# Fitting a minibinder to the strands of a phage protein

The target was a phage protein, or possibly one domain of it. Its site consisted of β-strands bearing aromatic and polar side chains, bordered by loops. The binder was a helical miniprotein of 72 residues.

Target sequence: MKNFNKEVFDVLRTDAIIKTELGGEFIYQFVKGNDKTDIWITFSELNRSPGVYAENEEKTSNVMYQVDIWSMSPIKTQLKSAVQAAMKKLSFQRISTFPDYEMDTKIYRYGFRFLTEIMN

Starting binder sequence: MDYSELTPEERDAIERLAERLLERFKGKLDGYQRFSLRMYVPNYYHIYIRAGISEERLFERLAQIMEEEVKR

This is the structural model for those sequences.
């Protein structure tokens, strides 16, 4: 079964706007690495669910990714738009967003859930 | 995946925290929400514990986040 971890990593890492706004290639699967940066992106595939069935067989799957922007300062709209545009190149549609501010740590988070349907 | 920056003790704490949260929300989360919880725990552990904030405060914040997820 195909996952998109490499594709998501590469599309986020190679986007010129994302790279400029992050000041580097601070893209991590699951959890932030040890780089000293004030702004970074994490991504993870959420559980895959069955899509379309035909003749008692699953013919497609729903694939969902969560992508979170983490920042010590307010997250710019240009960066949010660039993440959405990058994921759209892989045919992922944004289905929800999760803006948060973590008062205890003073870190902003902007989360996305992206969905696509693939043939099995 | 950069879990290598966490000690074995930190990894164990992350797993225990995740299980504690899953028990708190037993029967209330769908599969996506359970996986999201397991993804949130190590990321919030990183930003909370490394900032010197207690594990109990971290648990409280994650529980609040998951309560908001359930409402969506």
């Amino acid at each position: 079964m195909k996952n998109f971890n490499k594709e998501v990593f590469d599309v986020l890492r190679t986007d010129a706007i994302i790279k400029t706004e992050l000041g580097g290639e601070f893209i991590y699967q699951f959890v932030k690495g040890n780089d000293k940066t004030d702004i970074w992106i994490t991504f993870s595939e959420l559980n895959r669910s069955p899509g379309v069935y035909a003749e008692n067989e699953e013919k497609t799957s729903n694939v969902m990714y969560q992508v979170d922007i983490w920042s010590m300062s307010p997250i710019k709209t240009q960066l949010k738009s660039a993440v959405q545009a990058a994921m759209k190149k892989l045919s992922f549609q944004r289905i929800s967003t999760f803006p948060d501010y973590e008062m205890d740590t003073k870190i902003y988070r902007y989360g996305f859930r992206f969905l696509t349907e693939i043939m099995n | 995946m950069d879990y290598s920056e966490l000690t074995p003790e930190e990894r164990d704490a992350i797993e225990r925290l995740a299980e504690r949260l899953l028990e708190r929300f037993k029967g209330k989360l769908d599969g996506y929400q359970r996986f999201s919880l397991r993804m949130y725990v190590p990321n919030y552990y990183h930003i909370y514990i490394r900032a010197g904030i207690s594990e109990e405060r971290l648990f409280e914040r994650l529980a609040q986040i998951m309560e908001e997820e359930v409402k969506r």

All structures and binding changes described here were computed rather than measured in the laboratory. Each variant was built on, and compared with, the best design up to that point, called the baseline.

## The aromatic patch and the acidic edge

For the I47→L variant, the predicted affinity held about steady. In binder helix 2, isoleucine had rested against target W40, W70 and I107. Leucine kept these partners and also reached target T105, suggesting that this hydrophobic patch accepted either isomer. The starting design remained the baseline.

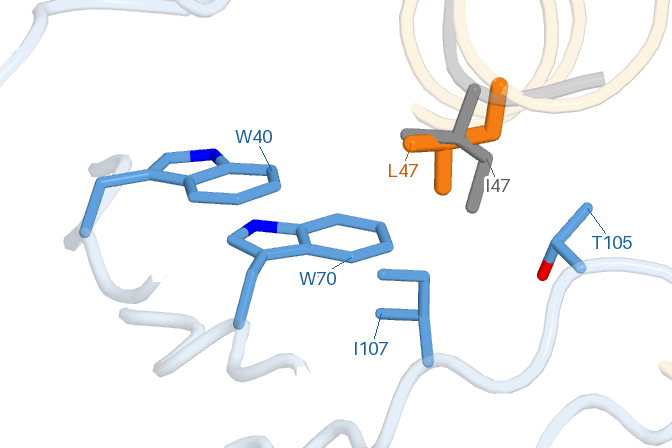
Binder I47→L beside target W40, W70, T105 and I107, with the old side chain gray, the new one orange and target residues blue. Throughout, dashed lines are the polar contacts of just the one model drawn; the text counts only contacts that most of the models share.

Predicted binding under Y48→R and R57→Y was impaired, and the pair was dropped. Binder Y48, in helix 2, had hydrogen-bonded to target E102 and D104, while R57, in helix 3, formed a salt bridge with that same aspartate. The variant could not be placed reliably, but this acidic edge may have needed the ring and the charge in their original arrangement.

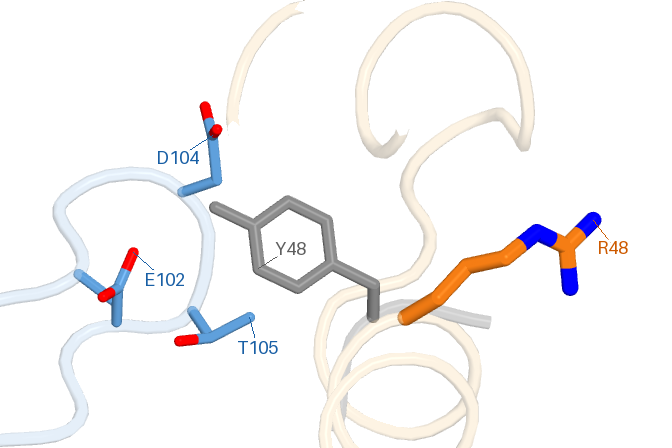
Binder Y48→R, laid onto the earlier design's pose, near target E102, D104 and T105.

In the I53→V variant, the binder's modelled hold was essentially unchanged. This loop residue had touched target D104 and T105, and the shorter valine reached only D104. Binder I47 picked up the T105 contact, perhaps compensating. The mutation was not kept.

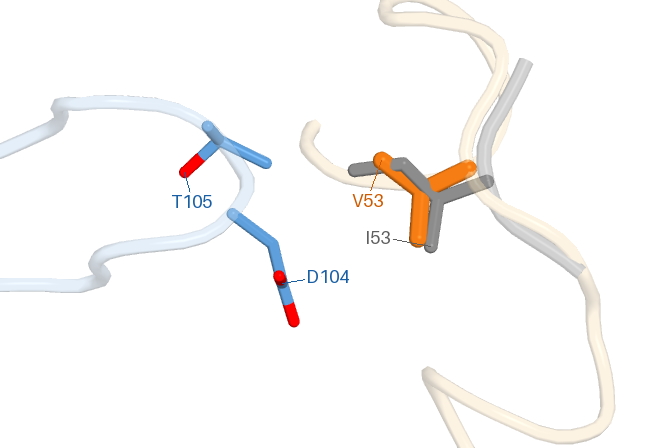
Binder I53→V beside target D104 and T105.

## The N-terminal loop and the face of helix 2

The computed affinity conferred by D2→N roughly equalled that of the baseline, which stayed in place. In the binder's N-terminal loop, aspartate had only grazed target V31, and asparagine brushed Q29 and V31. Charge at so peripheral a position appeared to matter little.

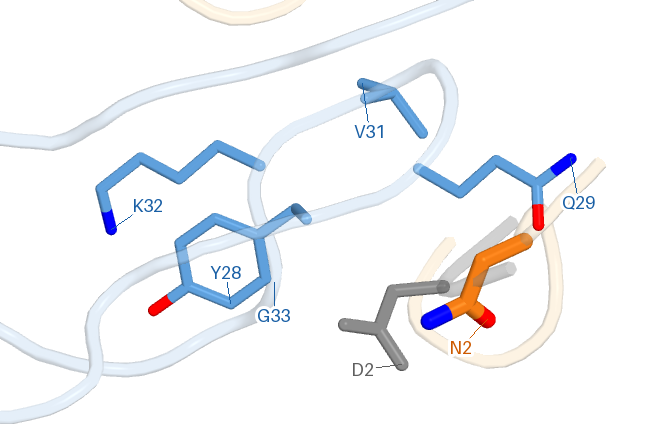
Binder D2→N near target Q29, V31 and K32.

Introduced together, E5→F and Y40→H weakened predicted binding and were discarded. Binder E5 had lain against target G33 and N34, bonding to the N34 backbone, and binder Y40 had hydrogen-bonded to target Q66. Phenylalanine lacks a polar group and histidine is shorter than tyrosine, so either bond could have suffered, but no dependable structure emerged to show this.

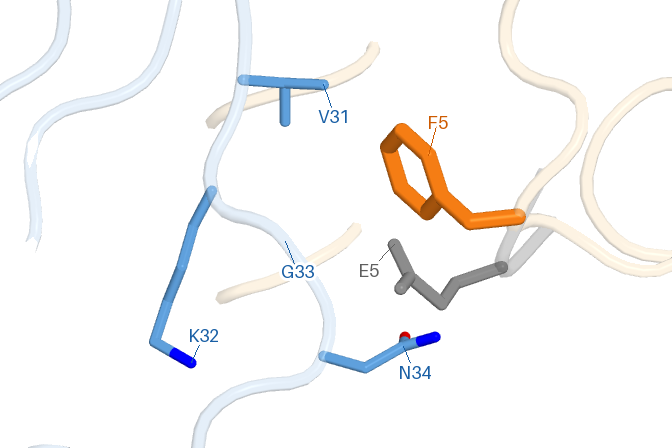
Binder E5→F beside target V31, K32, G33 and N34.

For the variant combining F35→M and I47→L, the predicted affinity improved, and it became the baseline. In helix 2, F35 had contacted target E45 and L46, whereas methionine settled on L46 alone. Binder L47 still lay against target W40, W70 and I107. Since I47→L alone had been neutral, the gain pointed to M35, by itself or with leucine. Its flexible chain may have let the helix seat better than a rigid ring did.

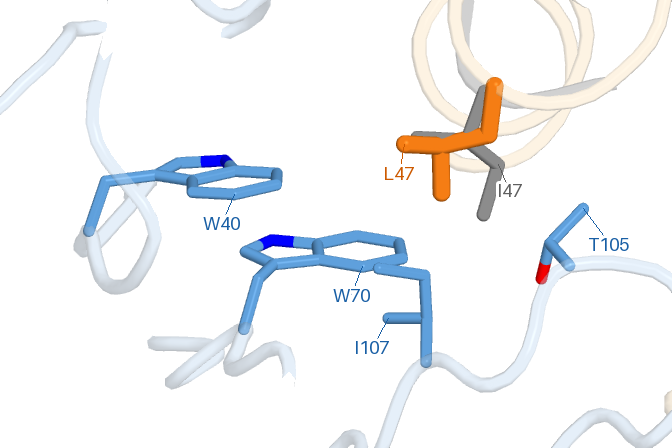
Binder I47→L among target W40, W70, T105 and I107.

Modelled binding under S36→A was improved, and the mutation was carried forward. This helix 2 serine had hydrogen-bonded to target Q66 and R113, while alanine only skimmed those residues and L46. The contacts therefore did not explain the gain. Alanine favors helices and has no hydroxyl to strip of water, which may have outweighed the lost bonds.

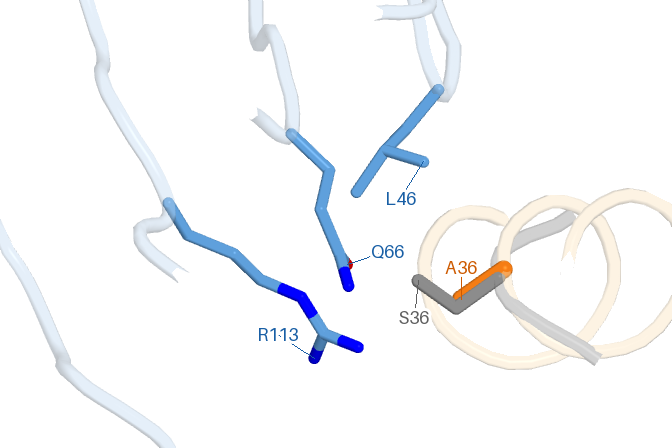
Binder S36→A near target L46, Q66 and R113.

With E5→N and D30→A, the binder's expected hold was stronger, and both entered the baseline. Binder position 5 traded a hydrogen bond with target N34 for one with the backbone of target K32. Position 30 had no lasting contact before or after. The new bond or the removal of negative charge could have helped, but the mutations were not tested separately.

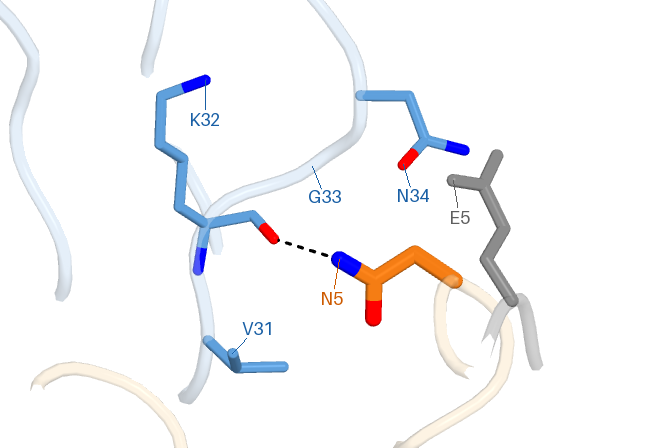
Binder E5→N beside target V31, K32, G33 and N34.

## The helices across the target's strands

The predicted affinity conferred by A36→Y, N43→V and R57→H fell far below that of the baseline, and the set was rejected. Binder N43, in helix 2, had hydrogen-bonded to the backbone of target F30 and K32, whereas valine kept only a contact with W70. Binder H57 replaced the salt bridge to target D104 with a hydrogen bond, and the bulky Y36 spread from target L46 onto Q66. Lost polar pairing and crowding were both plausible causes.

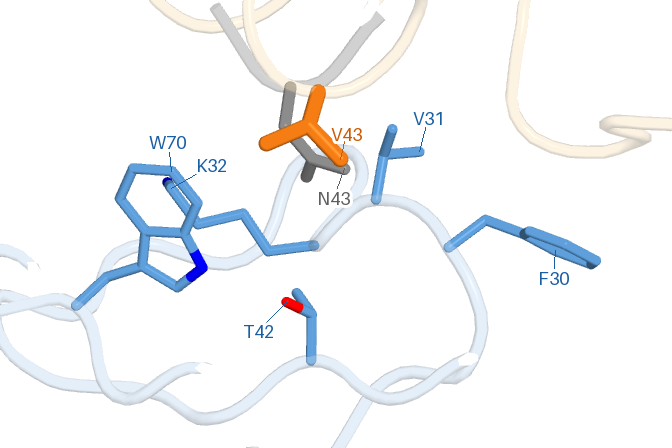
Binder N43→V near target F30, V31, K32 and W70.

Swapped into the baseline, M35→F, Y44→P and R57→D severely impaired computed binding and were not retained. Binder M35 had touched target F30 and L46, binder Y44 had met target W70 and bonded to R109, and binder R57 had paired with target D104. The new arrangement was uncertain, although proline tends to break a helix and aspartate would be expected to repel D104.

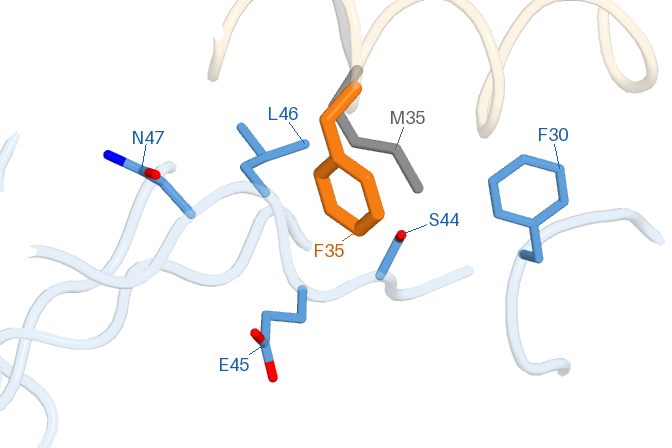
Binder M35→F, laid onto the earlier design's pose, near target F30, L46 and N47.

For the N5→E, A30→D and M35→F variant, the predicted affinity declined, so the baseline stood. Each mutation restored a starting residue. Binder E5 left the target K32 backbone for N34, binder F35 contacted target L46 and N47 instead of F30 and L46, and binder D30 made no steady contact. This agreed with the earlier gains without separating their causes.

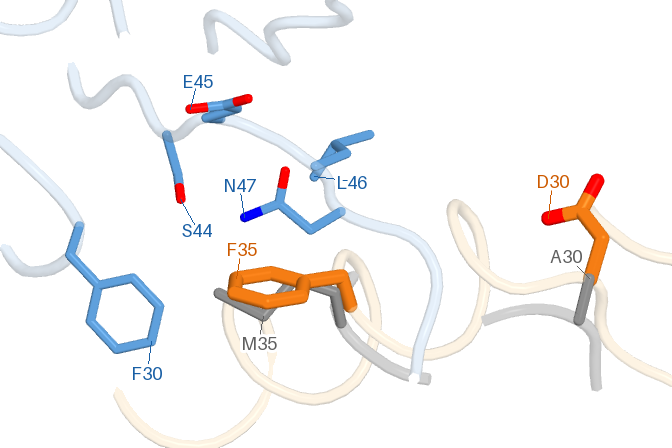
Binder M35→F and A30→D, shown with target F30, L46 and N47.

Predicted binding under Y32→Q and L47→F was greatly impaired, and neither was kept. In helix 2, Y32 had covered target L46, N47, M64 and R113, while binder L47 nestled among target W40, W70, T105 and I107. No trustworthy placement was found. Glutamine may have offered too little nonpolar surface, or phenylalanine too much bulk beside the tryptophans.

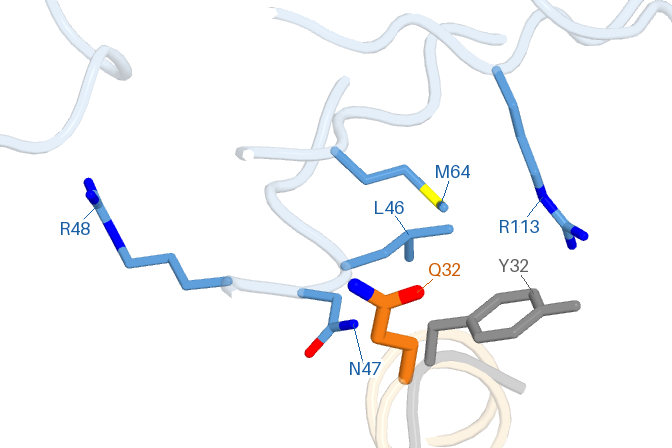
Binder Y32→Q, laid onto the earlier design's pose, near target L46, N47, M64 and R113.

## The rim along the target's F30–N34 loop

In the H46→K and R72→V variant, the modelled hold was about the same, and the baseline was retained. Binder H46, in helix 2, had scarcely reached target K32, but lysine bonded to the backbone of K32 and G33. At the binder's C-terminus, valine gave up both a contact with target F98 and a like-charge approach to R113. These effects may have been small or may have cancelled.

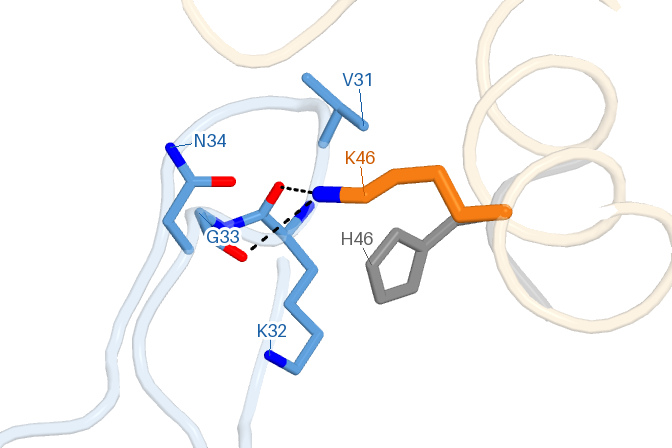
Binder H46→K beside target V31, K32, G33 and N34.

The computed affinity conferred by N43→Y, H46→F and Y48→F trailed that of the baseline, and the set was dropped. Binder Y43 lay against target F30, T42 and W70 without asparagine's backbone bonds. Binder F48 kept its packing but lost the hydroxyl bonds to target E102 and D104, and binder F46 leaned on target G33. Nonpolar contact apparently did not make up for the missing hydrogen bonds.

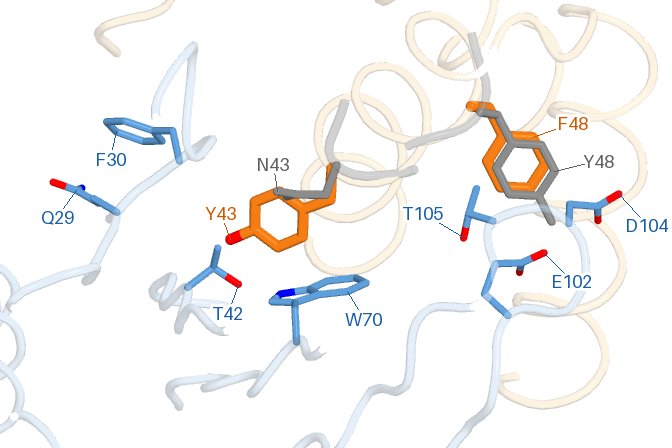
Binder N43→Y and Y48→F with target F30, T42, W70, E102 and D104.

Placed in the baseline, P42→A, Y45→F and H46→V boosted predicted binding, and all were adopted. Binder P42 had touched target V31, and alanine reached F30 as well. Binder position 45 remained without steady contacts, while position 46 shifted its glancing touch from target K32 to V31. Removing a proline may have steadied helix 2, although no variant isolated that change.

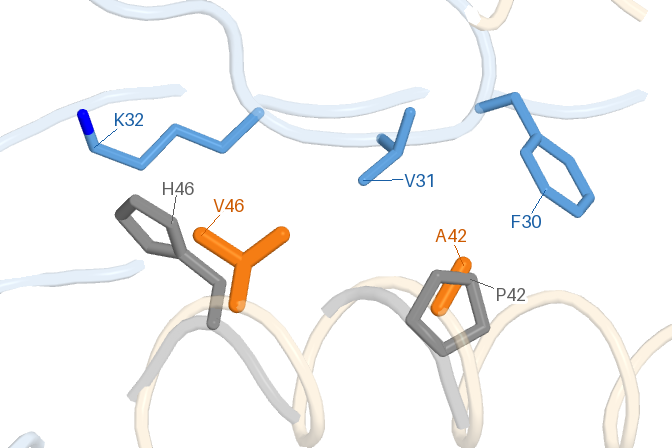
Binder P42→A and H46→V beside target F30, V31 and K32.

## The polar contacts and their flanks

For the D2→W and R61→F variant, the predicted affinity declined sharply, and the pair was discarded. Binder D2 had made only fleeting contact with target V31, but R61, in helix 3, had formed salt bridges with target D100 and E102. Phenylalanine cannot pair with those acids, which suggested a cause. However, the complex was too uncertain to interpret, and the tryptophan may also have contributed.

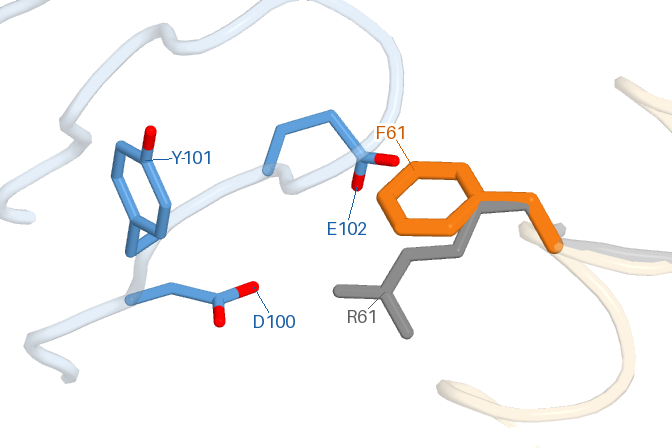
Binder R61→F, laid onto the earlier design's pose, near target D100, Y101 and E102.

Modelled binding under N43→F was severely impaired, so asparagine stayed. The ring touched target K32, W40, T42 and W70, but could not reproduce the amide's bonds to the F30 and K32 backbone. This single mutation isolated the position's importance. In line with the valine and tyrosine variants, it suggested that the target's backbone needed a compact polar partner here.

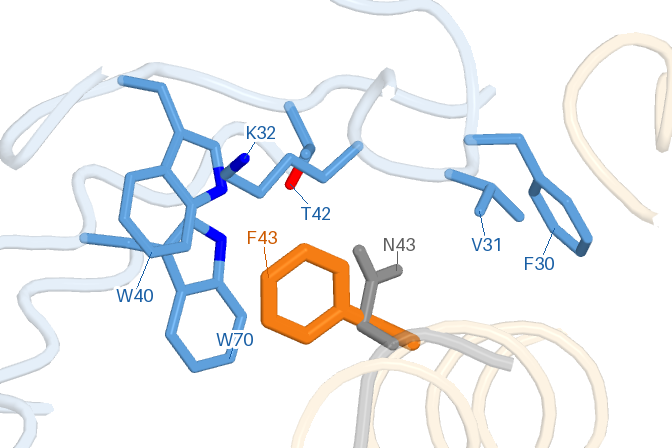
Binder N43→F among target F30, K32, W40, T42 and W70.

With N5→H, M35→Y and R72→F, the expected hold was much weaker, and none was retained. Binder H5 preserved the bond to the target K32 backbone and lay along K32, G33 and N34. Binder Y35 still met target L46, while binder F72 lost target F98. These contacts did not readily explain so large a decline, although an aromatic residue at position 35 again accompanied a loss.

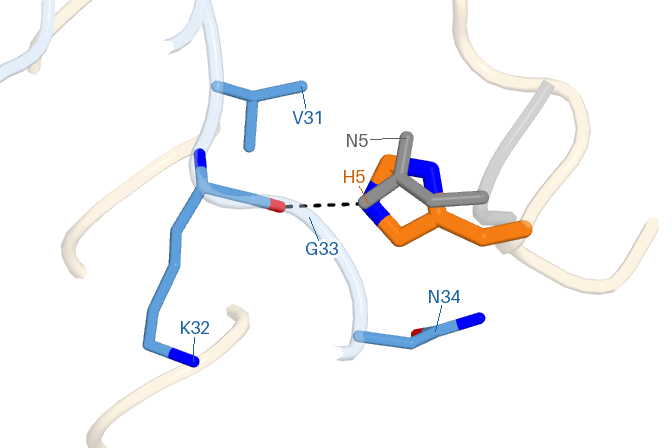
Binder N5→H beside target V31, K32, G33 and N34.

The predicted affinity conferred by M35→L, A42→E and R50→W fell short of the baseline's, and the set was rejected. Binder L35 kept target L46, and binder E42 kept target F30 and V31, though it set a charge against these nonpolar residues. Binder W50 lost arginine's hydrogen bond to target N34, and the binder's N-terminal loop lost contacts with target F30, K32 and G33. A poorer fit along this target loop may have been responsible.

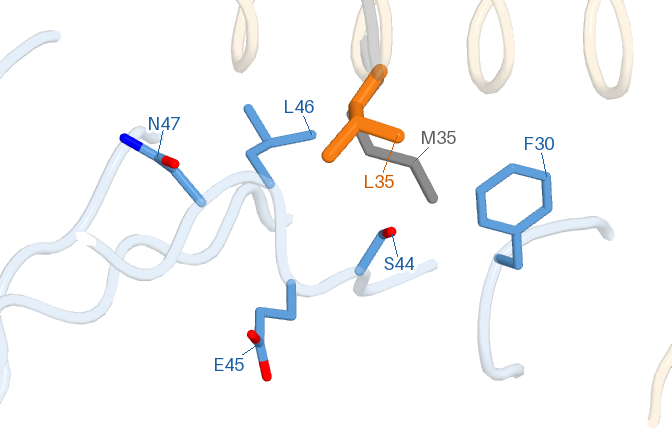
Binder M35→L near target F30, E45, L46 and N47.

## The whole interface

The best design carried E5→N, D30→A, F35→M, S36→A, P42→A, Y45→F, H46→V and I47→L. It was predicted to bind far better than the starting design, with a confidently modelled interface.

Final binder sequence: MDYSNLTPEERDAIERLAERLLERFKGKLAGYQRMALRMYVANYFVLYIRAGISEERLFERLAQIMEEEVKR

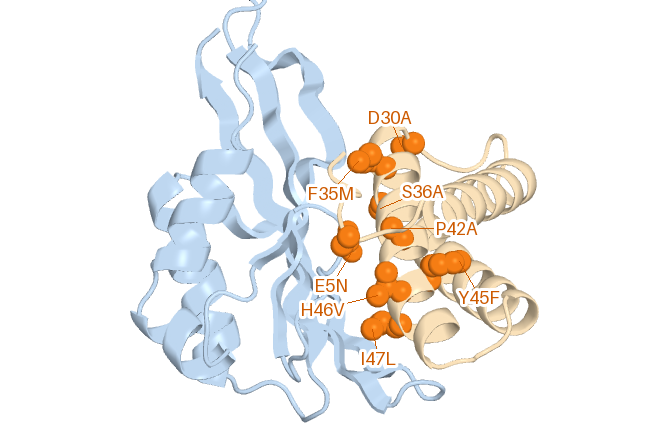
The final complex, with the target pale blue, the binder pale orange and side chains that differ from the start as orange spheres.

The predictions favored a binder whose helix 2 laid hydrophobic side chains across the target's strands. Binder Y32, a flexible M35 and a small A36 gathered around target L46, while leucine or isoleucine at binder position 47 met target W40 and W70. Alanine at binder position 42 accompanied a gain beside target F30 and V31.

Among the polar contacts, the clearest preference was for asparagine at binder position 43, bonding to the backbone of the target loop that binder N5 also engaged. Binder tyrosines 40, 44 and 48 supplied hydrogen bonds to target Q66, R109 and the E102/D104 pair, respectively, and binder R57 and R61 complemented the target's acidic edge.

The predictions disfavored replacing binder N43 with a hydrophobic or aromatic residue. With less certainty, because the mutations came in groups, they also argued against aromatic rings at binder positions 35 and 47, proline within helix 2, and removal of the interface tyrosines or the arginines facing the target's acids.